Target, a monooxygenase from Chelatococcus reniformis: MRKGQPMPVLLIVSYVPSEAQEAIAAADRRASAERINALDGFRWKFWVREAAAGTRGGVYLFDSLEAARAWGEPTRERLSAAGGREVTIRYLDFDEALSAVNHAPF

Starting antibody Fv, heavy and light variable domains: VH: QVQLVQSGAEVKKPGSSVKVSCKSSGGSFDAGVFSWVRQAPGQGLDWMGGIIVSTGKTAYAQKFQGRVTISADIFSNTAYMELNSLTSEDTAVYFCARATKSNGYYHMAVWGQGTTVTVSS VL: QSALTQPPAVSGTPGQRVTISCSGSDSNIERATINWYQQFPGTAPKLLIYSNNKRPSVVPDRFSGSKSGTSASLAISGLQSEDEAEYYCAASDRNSIVFVFGGGTQLTVL

Structure prediction before any mutation:
């Protein structure tokens, strides 16, 4: 555990996309992924979906809770405004020592 | 695929300024991070500074602080580097590069062809 | 000094494995990732290795990178005459757009 530094945080986003959100072109999704690289404190993102639940989302790693919230809270509103439903956002600490045993990327 | 095309060679007098352009095509310019790196004749690579286009945030090497200004124009998809108060020591090839981030760390993935600036009286 | 140190020159013969070292004077290289760039005379640098040991798909697998503590290394196996070039390491810290280059290493293929 690093002393004197914020702990990294996983941001987990899930939502049921609107028709407009499903119709977003691959090039536009790629452009969004490129913009996310520039977020303050951002490390990486998995773009995820669950076919059975009809959801899309992301699992992000950020340097700190502050960085994660600076993206996650506006994202909640943006997804809802674009017609997304059942929008959930979670901020998770994780056990660095145990995760390192399994070679998790952080 | 991202490509970077820089402005042409320049011959400058001591005391003047130069502004080098770096036009980006392919990819999303507004998501870009651009660096400027120079190389004097027979010398190594010298990082000058860079810009995060989306926020406008810049960083400069201490050696160039106060003389260099790096900017980006989203309208024209062009990054710029302006160097003031030129001396013969500023004679070099100036490169732009687009950086991308992997697990929170940047690397300079794509490079422009370079712009030769010659400072002579 | 916190600069990255590379040998100014290395040489090898075709088919050999050569290594180029890159070391920092303190903990700055420990926390950073190391990238490697190849440059032929009169051309722009080209990315060879990023994130210490990752290779862009266009780069042949005979190029590899490693990092341990304050030291990093570029290895070229199966050396070829076309590998004759200048090689630079560069360091970057997490979420920083600042880069620090090593002094460069001229590789000569005999």
């Amino acid at each position: 555990m690093r002393k004197g530094q914020p702990m990294p945080v996983l941001l987990i986003v899930s939502y049921v996309p609107s028709e407009a959100q499903e119709a977003i072109a691959a090039a536009d999704r790629r452009a969004s992924a490129e913009r996310i690289n520039a977020l303050d404190g951002f490390r990486w993102k998995f773009w995820v979906r669950e076919a059975a639940a009809g959801t899309r989302g992301g699992v992000y790693l950020f340097d700190s809770l502050e960085a994660a919230r600076a993206w996650g809270e506006p994202t909640r509103e943006r997804l809802s405004a674009a017609g997304g439903r059942e929008v959930t956002i979670r901020y998770l600490d994780f056990d660095e020592a145990l995760s390192a045993v399994n070679h998790a990327p952080f | 695929q991202v490509q970077l095309v820089q402005s042409g060679a320049e011959v400058k007098k001591p005391g003047s300024s130069v502004k080098v352009s770096c036009k980006s095509s392919g990819g999303s310019f507004d998501a870009g991070v651009f660096s400027w790196v120079r190389q004097a004749p027979g010398q190594g690579l010298d990082w000058m500074g860079g810009i995060i286009v989306s926020t406008g945030k810049t960083a400069y090497a201490q050696k160039f602080q106060g003389r260099v200004t790096i900017s980006a124009d989203i309208f024209s998809n062009t990054a710029y580097m302006e160097l003031n108060s030129l001396t013969s020591e500023d004679t070099a090839v100036y490169f732009c590069a687009r950086a991308t981030k992997s697990n929170g760390y940047y690397h300079m993935a794509v490079w422009g062809q370079g712009t030769t600036v010659t400072v002579s009286s | 000094q916190s600069a990255l140190t590379q040998p100014p020159a290395v040489s090898g013969t075709p088919g050999q494995r050569v290594t180029i070292s890159c070391s920092g004077s303190d903990s700055n290289i420990e926390r950073a990732t190391i990238n490697w760039y190849q440059q032929f005379p009169g051309t722009a640098p080209k990315l060879l290795i990023y994130s210490n040991n990752k290779r862009p798909s266009v780069v042949p697998d005979r190029f590899s990178g490693s990092k341990s503590g304050t030291s990093a290394s570029l290895a070229i196996s199966g050396l070829q005459s076309e590998d004759e070039a200048e090689y630079y390491c560069a360091a970057s810290d997490r979420n920083s757009i600042v880069f620090v280059f090593g002094g460069g290493t001229q590789l000569t293929v005999l």

The site comprises the target's helical residues A31, E34, R35, N37 and A38, strand residues R43 and W44, and loop residues including L39 to F42 and D63. Initially, heavy CDR-H1 lies against the helix, CDR-H3 reaches the loop and strand, and light CDR-L3 meets target G41 to R43 and D63. Numbering is sequential along each chain.

All structures and binding outcomes here are computed, and none is measured. Each candidate is compared with the template, the best design up to that point.

## Candidate 1

Next to the template, the heavy D30T variant is predicted to bind worse. In CDR-H1, D30 forms a salt bridge with target R35, which neutral threonine cannot reproduce. The variant has no reliable placement, plausibly because that charge pair helps position the loop.

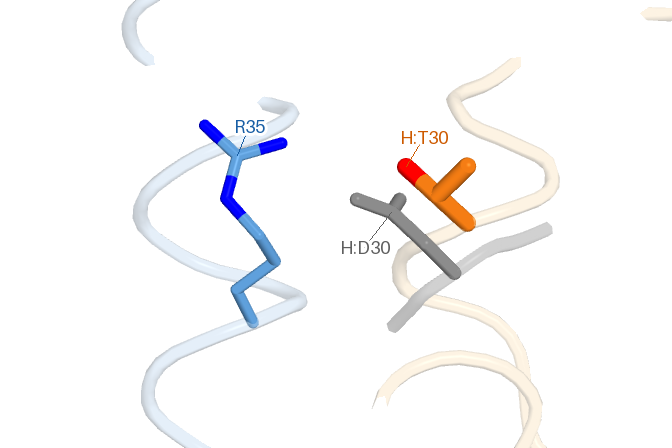
Heavy D30T beside target R35, with the old side chain gray, the new one orange and the target blue. Each close-up shows one of several predicted models, with close polar atoms joined by dashes; the text goes by what most predictions agree on, which may be fewer bonds.

## Candidate 2

Predicted affinity for the heavy T100W and N103W variant goes down. In CDR-H3, T100 has no persistent contact, while N103 hydrogen-bonds to target W44 and pairs backbones with R43. The new complex is uncertain, and either bulky ring could be responsible.

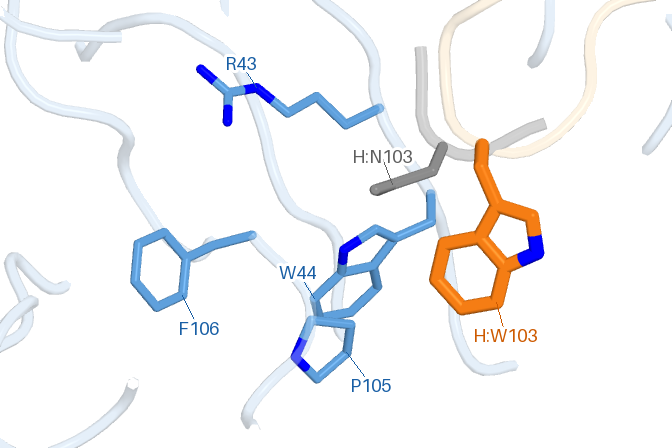
Heavy N103W with target R43, W44, P105 and F106.

## Candidate 3

Light R31Q with light N95Q is a large predicted gain for binding. Position 31, in CDR-L1, has no lasting contact before or after. In CDR-L3, Q95 retains the asparagine's hydrogen bonds to target D63 and the F42 backbone, adds one to the G41 backbone, and rests against D63 as well as G41. Heavy S28 and K101 lose packing against target A31 and N37, respectively.

Glutamine's longer reach is a likely explanation, although removing a positive charge at light 31 may also contribute. Both mutations enter the template.

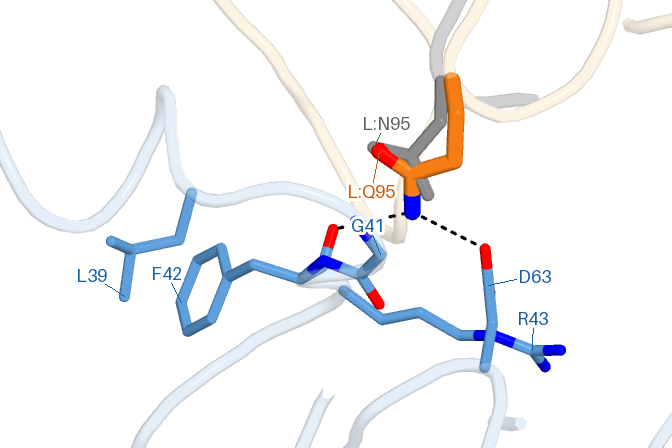
Light N95Q with target L39, G41, F42, R43 and D63.

## Candidate 4

The expected effect of heavy G104S on affinity is strongly detrimental. This CDR-H3 glycine only grazes target F42 and R43, yet serine leaves the binding mode unresolved. The loop may need glycine's small size or backbone freedom.

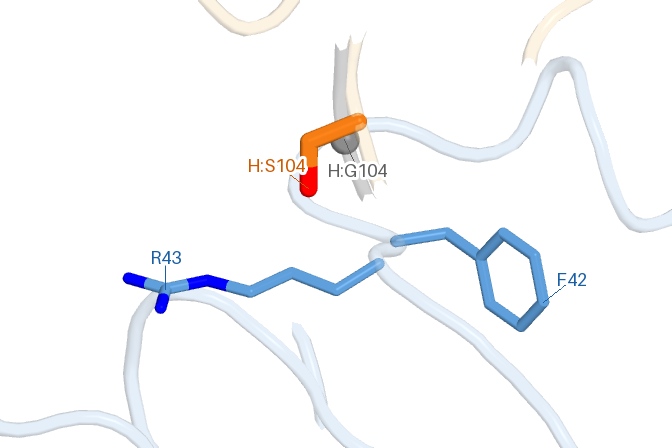
Heavy G104S with target F42 and R43.

## Candidate 5

Carrying heavy S28K and light R94N, this variant may well bind far less tightly than the template, as modelled. Heavy S28 hydrogen-bonds to target E34 through both backbone and side chain, while light R94 lies against target R43 despite their like charges. Both mutations look electrostatically reasonable, but no dependable complex emerges, and their effects cannot be separated.

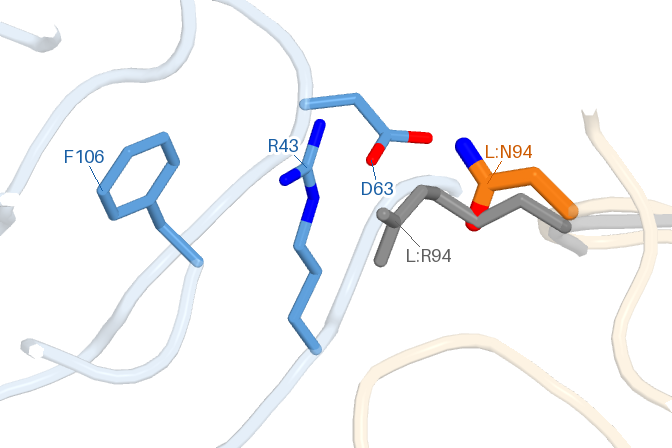
Light R94N, overlaid on the template's pose, with target R43, D63 and F106.

## Candidate 6

Compared with the template, the heavy G27A and G104A variant is predicted to bind far worse. G27 brushes target E34, and G104 brushes F42 and R43. The alanine variant cannot be placed with confidence; added methyl groups could crowd the interface or restrict either loop.

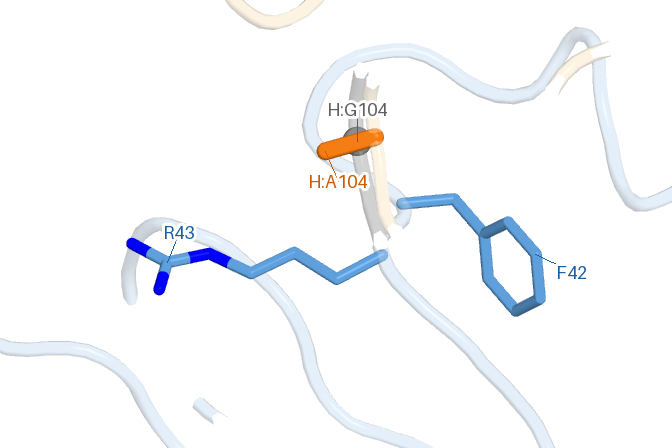
Heavy G104A with target F42 and R43.

## Candidate 7

Predicted affinity for the heavy S28V and K101I variant falls steeply. Valine lacks the hydroxyl that S28 offers target E34. Isoleucine lacks the amine of K101, which hydrogen-bonds to the target backbone at N37, L39 and F42 as the residue lies against F42. Either loss could explain the poorly defined complex.

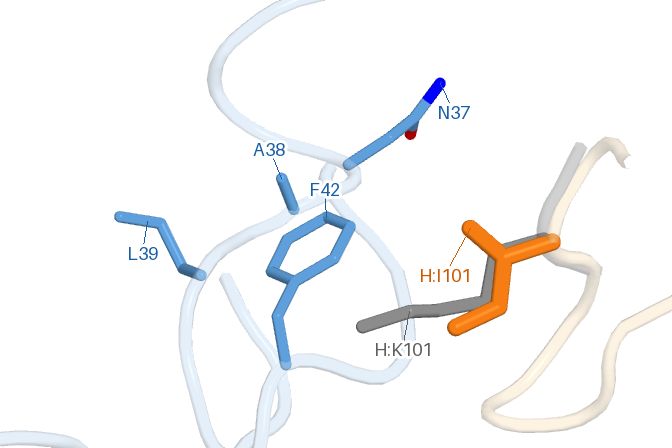
Heavy K101I with target N37, A38, L39 and F42.

## Candidate 8

Heavy G104R is a large predicted loss for binding. A long, charged side chain replaces the glycine skimming target F42 and R43, and no trustworthy arrangement results. Since small, neutral serine also fares badly, charge repulsion is unlikely to be the whole reason.

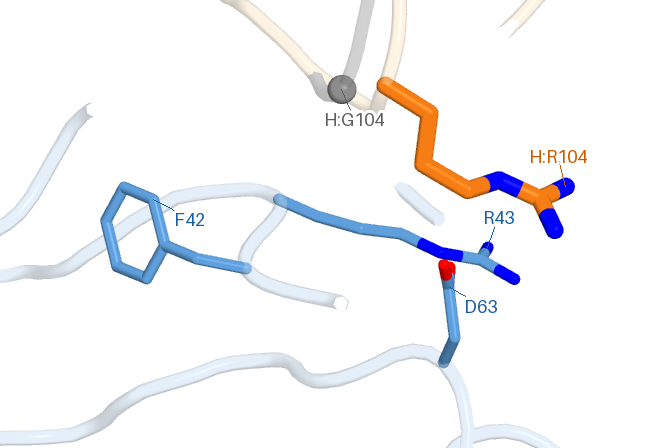
Heavy G104R with target F42, R43 and D63.

## Candidate 9

For heavy A31D with light Q95W, the expected effect on affinity is severely detrimental. Heavy A31 nestles against target E34 and R35, where aspartate would meet both charges. Tryptophan removes the amide linking light Q95 to target G41, F42 and D63. The pose becomes uncertain, and either mutation could be the cause.

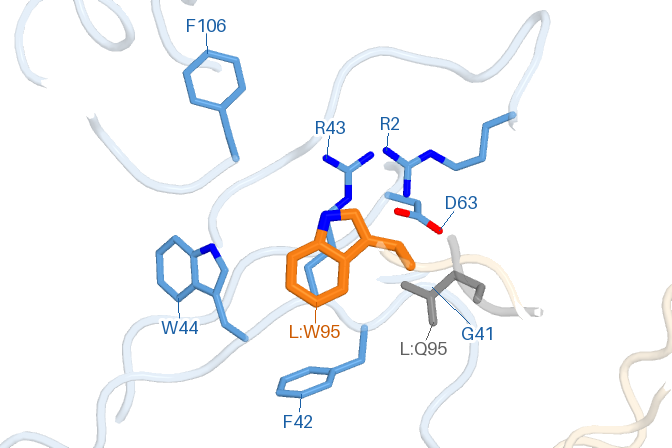
Light Q95W with target R2, G41 to W44, D63 and F106.

## Candidate 10

Taken alone, light Q95R may well bind much less tightly than the template, according to the prediction. Arginine might in principle pair with target D63, but no convincing complex replaces the one glutamine supports. The G41, F42 and D63 patch seems to prefer a compact, neutral amide, and neighbouring target R43 may repel a cation.

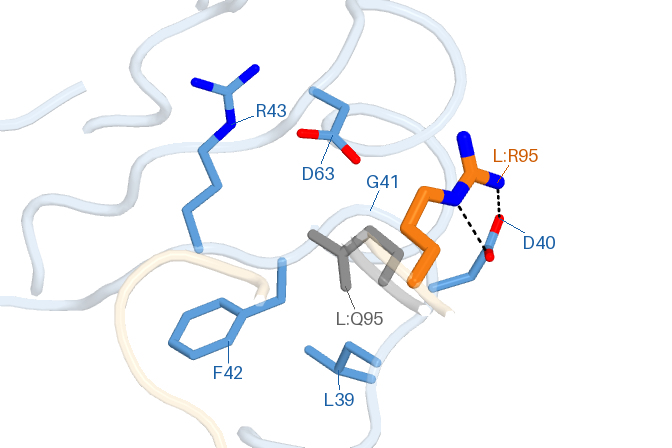
Light Q95R with target L39 to R43 and D63.

## Candidate 11

Next to the template, the heavy Y106W variant is predicted to bind better. The CDR-H3 tyrosine makes only glancing contact with target N37 and A38, whereas tryptophan sits firmly against both. Heavy K101 also regains its packing with N37. The broader ring probably covers this end of the helix more fully, and Y106W joins the template.

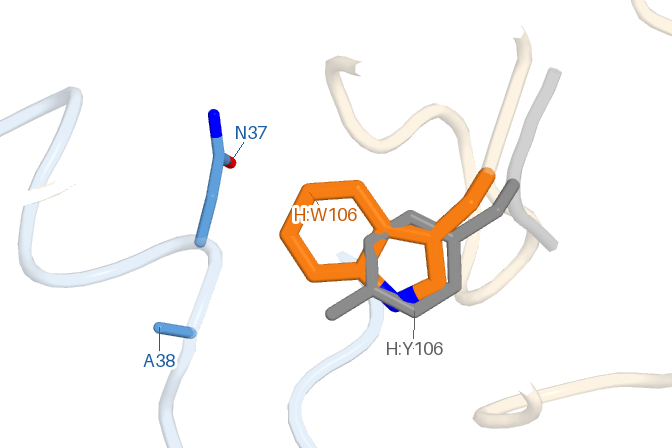
Heavy Y106W with target N37 and A38.

## Candidate 12

Predicted affinity for heavy G104A, now on its own, drops sharply. In the current template, G104 makes a backbone-to-backbone hydrogen bond with target R43. Alanine presses against R43 but loses that bond. Light R94 also loses its packing against R43 and approaches another positive residue, target R2. Even a methyl group appears enough to disturb the backbone pairing.

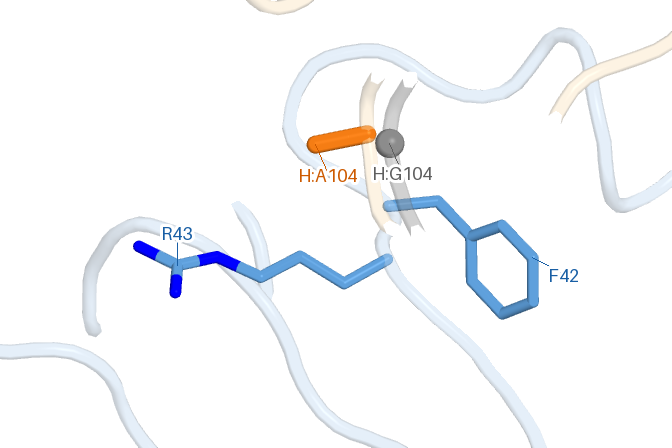
Heavy G104A with target F42 and R43.

## Candidate 13

Heavy S54W with heavy A109D is predicted to leave binding about the same. In CDR-H2, S54 scarcely reaches target A38, while tryptophan lies against R35. Position 109, in CDR-H3, has no regular contact in either form. Heavy S28 loses its side-chain hydrogen bond to target E34, perhaps offsetting the new packing. The template is retained.

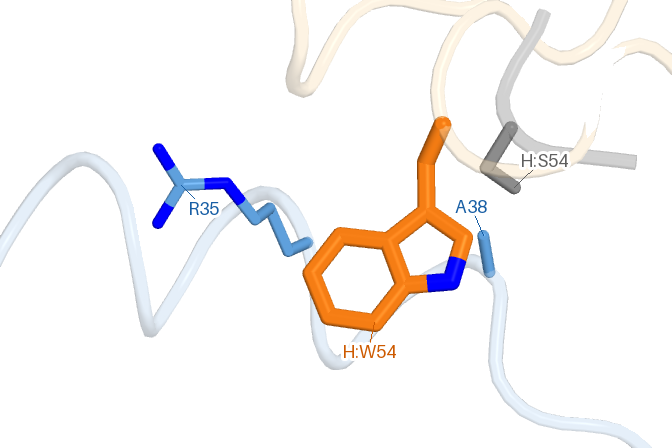
Heavy S54W with target R35 and A38.

## Candidate 14

From heavy A109D alone, essentially no effect on affinity is expected. Neither residue engages the target, although light Q95 loses its bond to the target G41 backbone. This suggests that S54W is also roughly neutral, and neither mutation is kept.

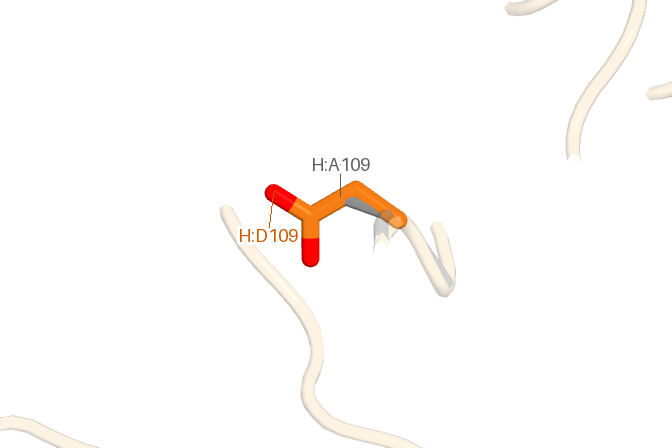
Heavy A109D, with no target residue close enough to draw.

## Candidate 15

By itself, heavy G104P may well bind far less tightly than the template in the model. Proline constrains the backbone and has no amide hydrogen, both plausible obstacles to glycine's pairing with target R43. The variant finds no well-supported position.

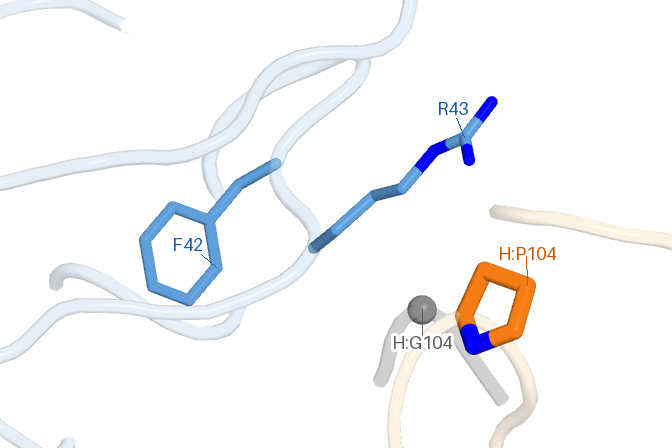
Heavy G104P with target F42 and R43.

## Candidate 16

Relative to the template, the heavy S102L and W106V variant is predicted to bind far worse. S102 only skirts target R43, while W106 covers N37 and A38. The new complex is unresolved. Valine probably cannot span the same surface, but leucine's added bulk may also matter.

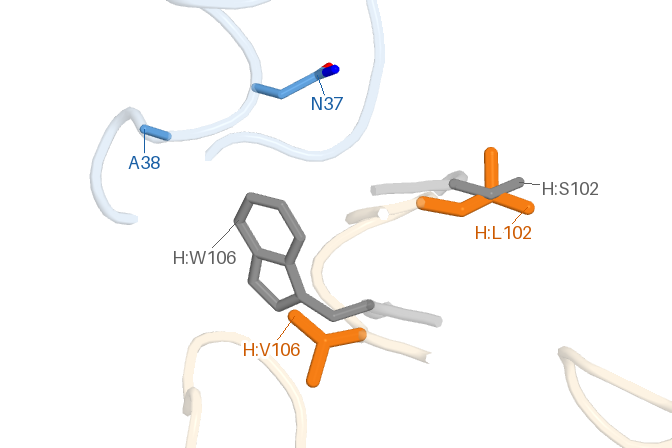
Heavy W106V and S102L with target N37 and A38.

## Candidate 17

Predicted affinity for the heavy S28W and N103Q variant goes down. Tryptophan exchanges serine's hydrogen bonds to target E34 for packing against A31 and E34, while Q103 preserves the backbone pairing with target R43. The lost polar bonds are the likelier cause, though neither mutation is tested alone.

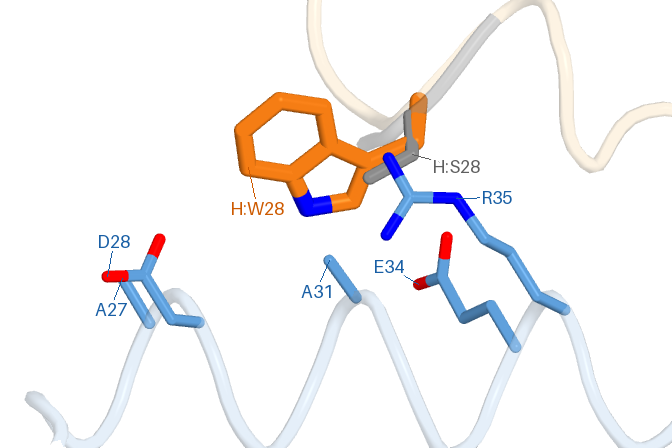
Heavy S28W with target A27, D28, A31, E34 and R35.

## What the target favors

The best design carries light R31Q, light N95Q and heavy Y106W. It is predicted to bind far better than the start, with a moderately confident interface.

Final sequences: VH: QVQLVQSGAEVKKPGSSVKVSCKSSGGSFDAGVFSWVRQAPGQGLDWMGGIIVSTGKTAYAQKFQGRVTISADIFSNTAYMELNSLTSEDTAVYFCARATKSNGYWHMAVWGQGTTVTVSS VL: QSALTQPPAVSGTPGQRVTISCSGSDSNIEQATINWYQQFPGTAPKLLIYSNNKRPSVVPDRFSGSKSGTSASLAISGLQSEDEAEYYCAASDRQSIVFVFGGGTQLTVL

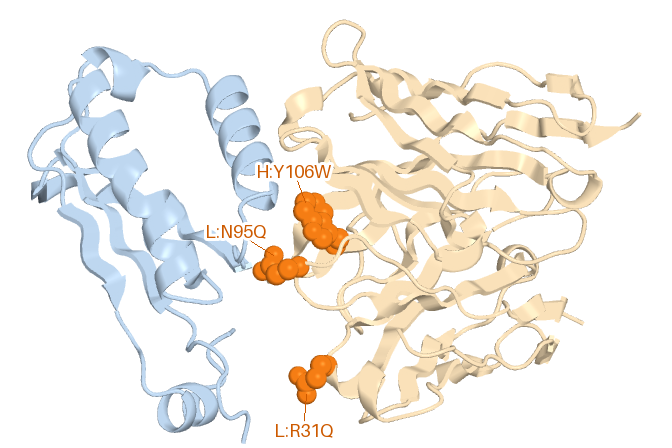
The final complex, with the target pale blue, the binder pale orange and side chains that differ from the start as orange spheres.

Along the target helix, the predictions favor an acid at heavy 30 opposite R35 and a broad aromatic at heavy 106 over N37 and A38. Small heavy S28 and A31 meet target E34, while heavy T100 hydrogen-bonds to N37 and K101 to the backbone at N37, L39 and F42. These last four positions are mutated only in combinations, so their preferences are less certain.

At the strand and loops, the predictions favor glycine at heavy 104, which pairs with the target R43 backbone alongside heavy N103, and glutamine at light 95 for target G41, F42 and D63. They argue against any side chain at heavy 104, large or positive residues at light 95, and trading established hydrogen bonds for hydrophobic bulk.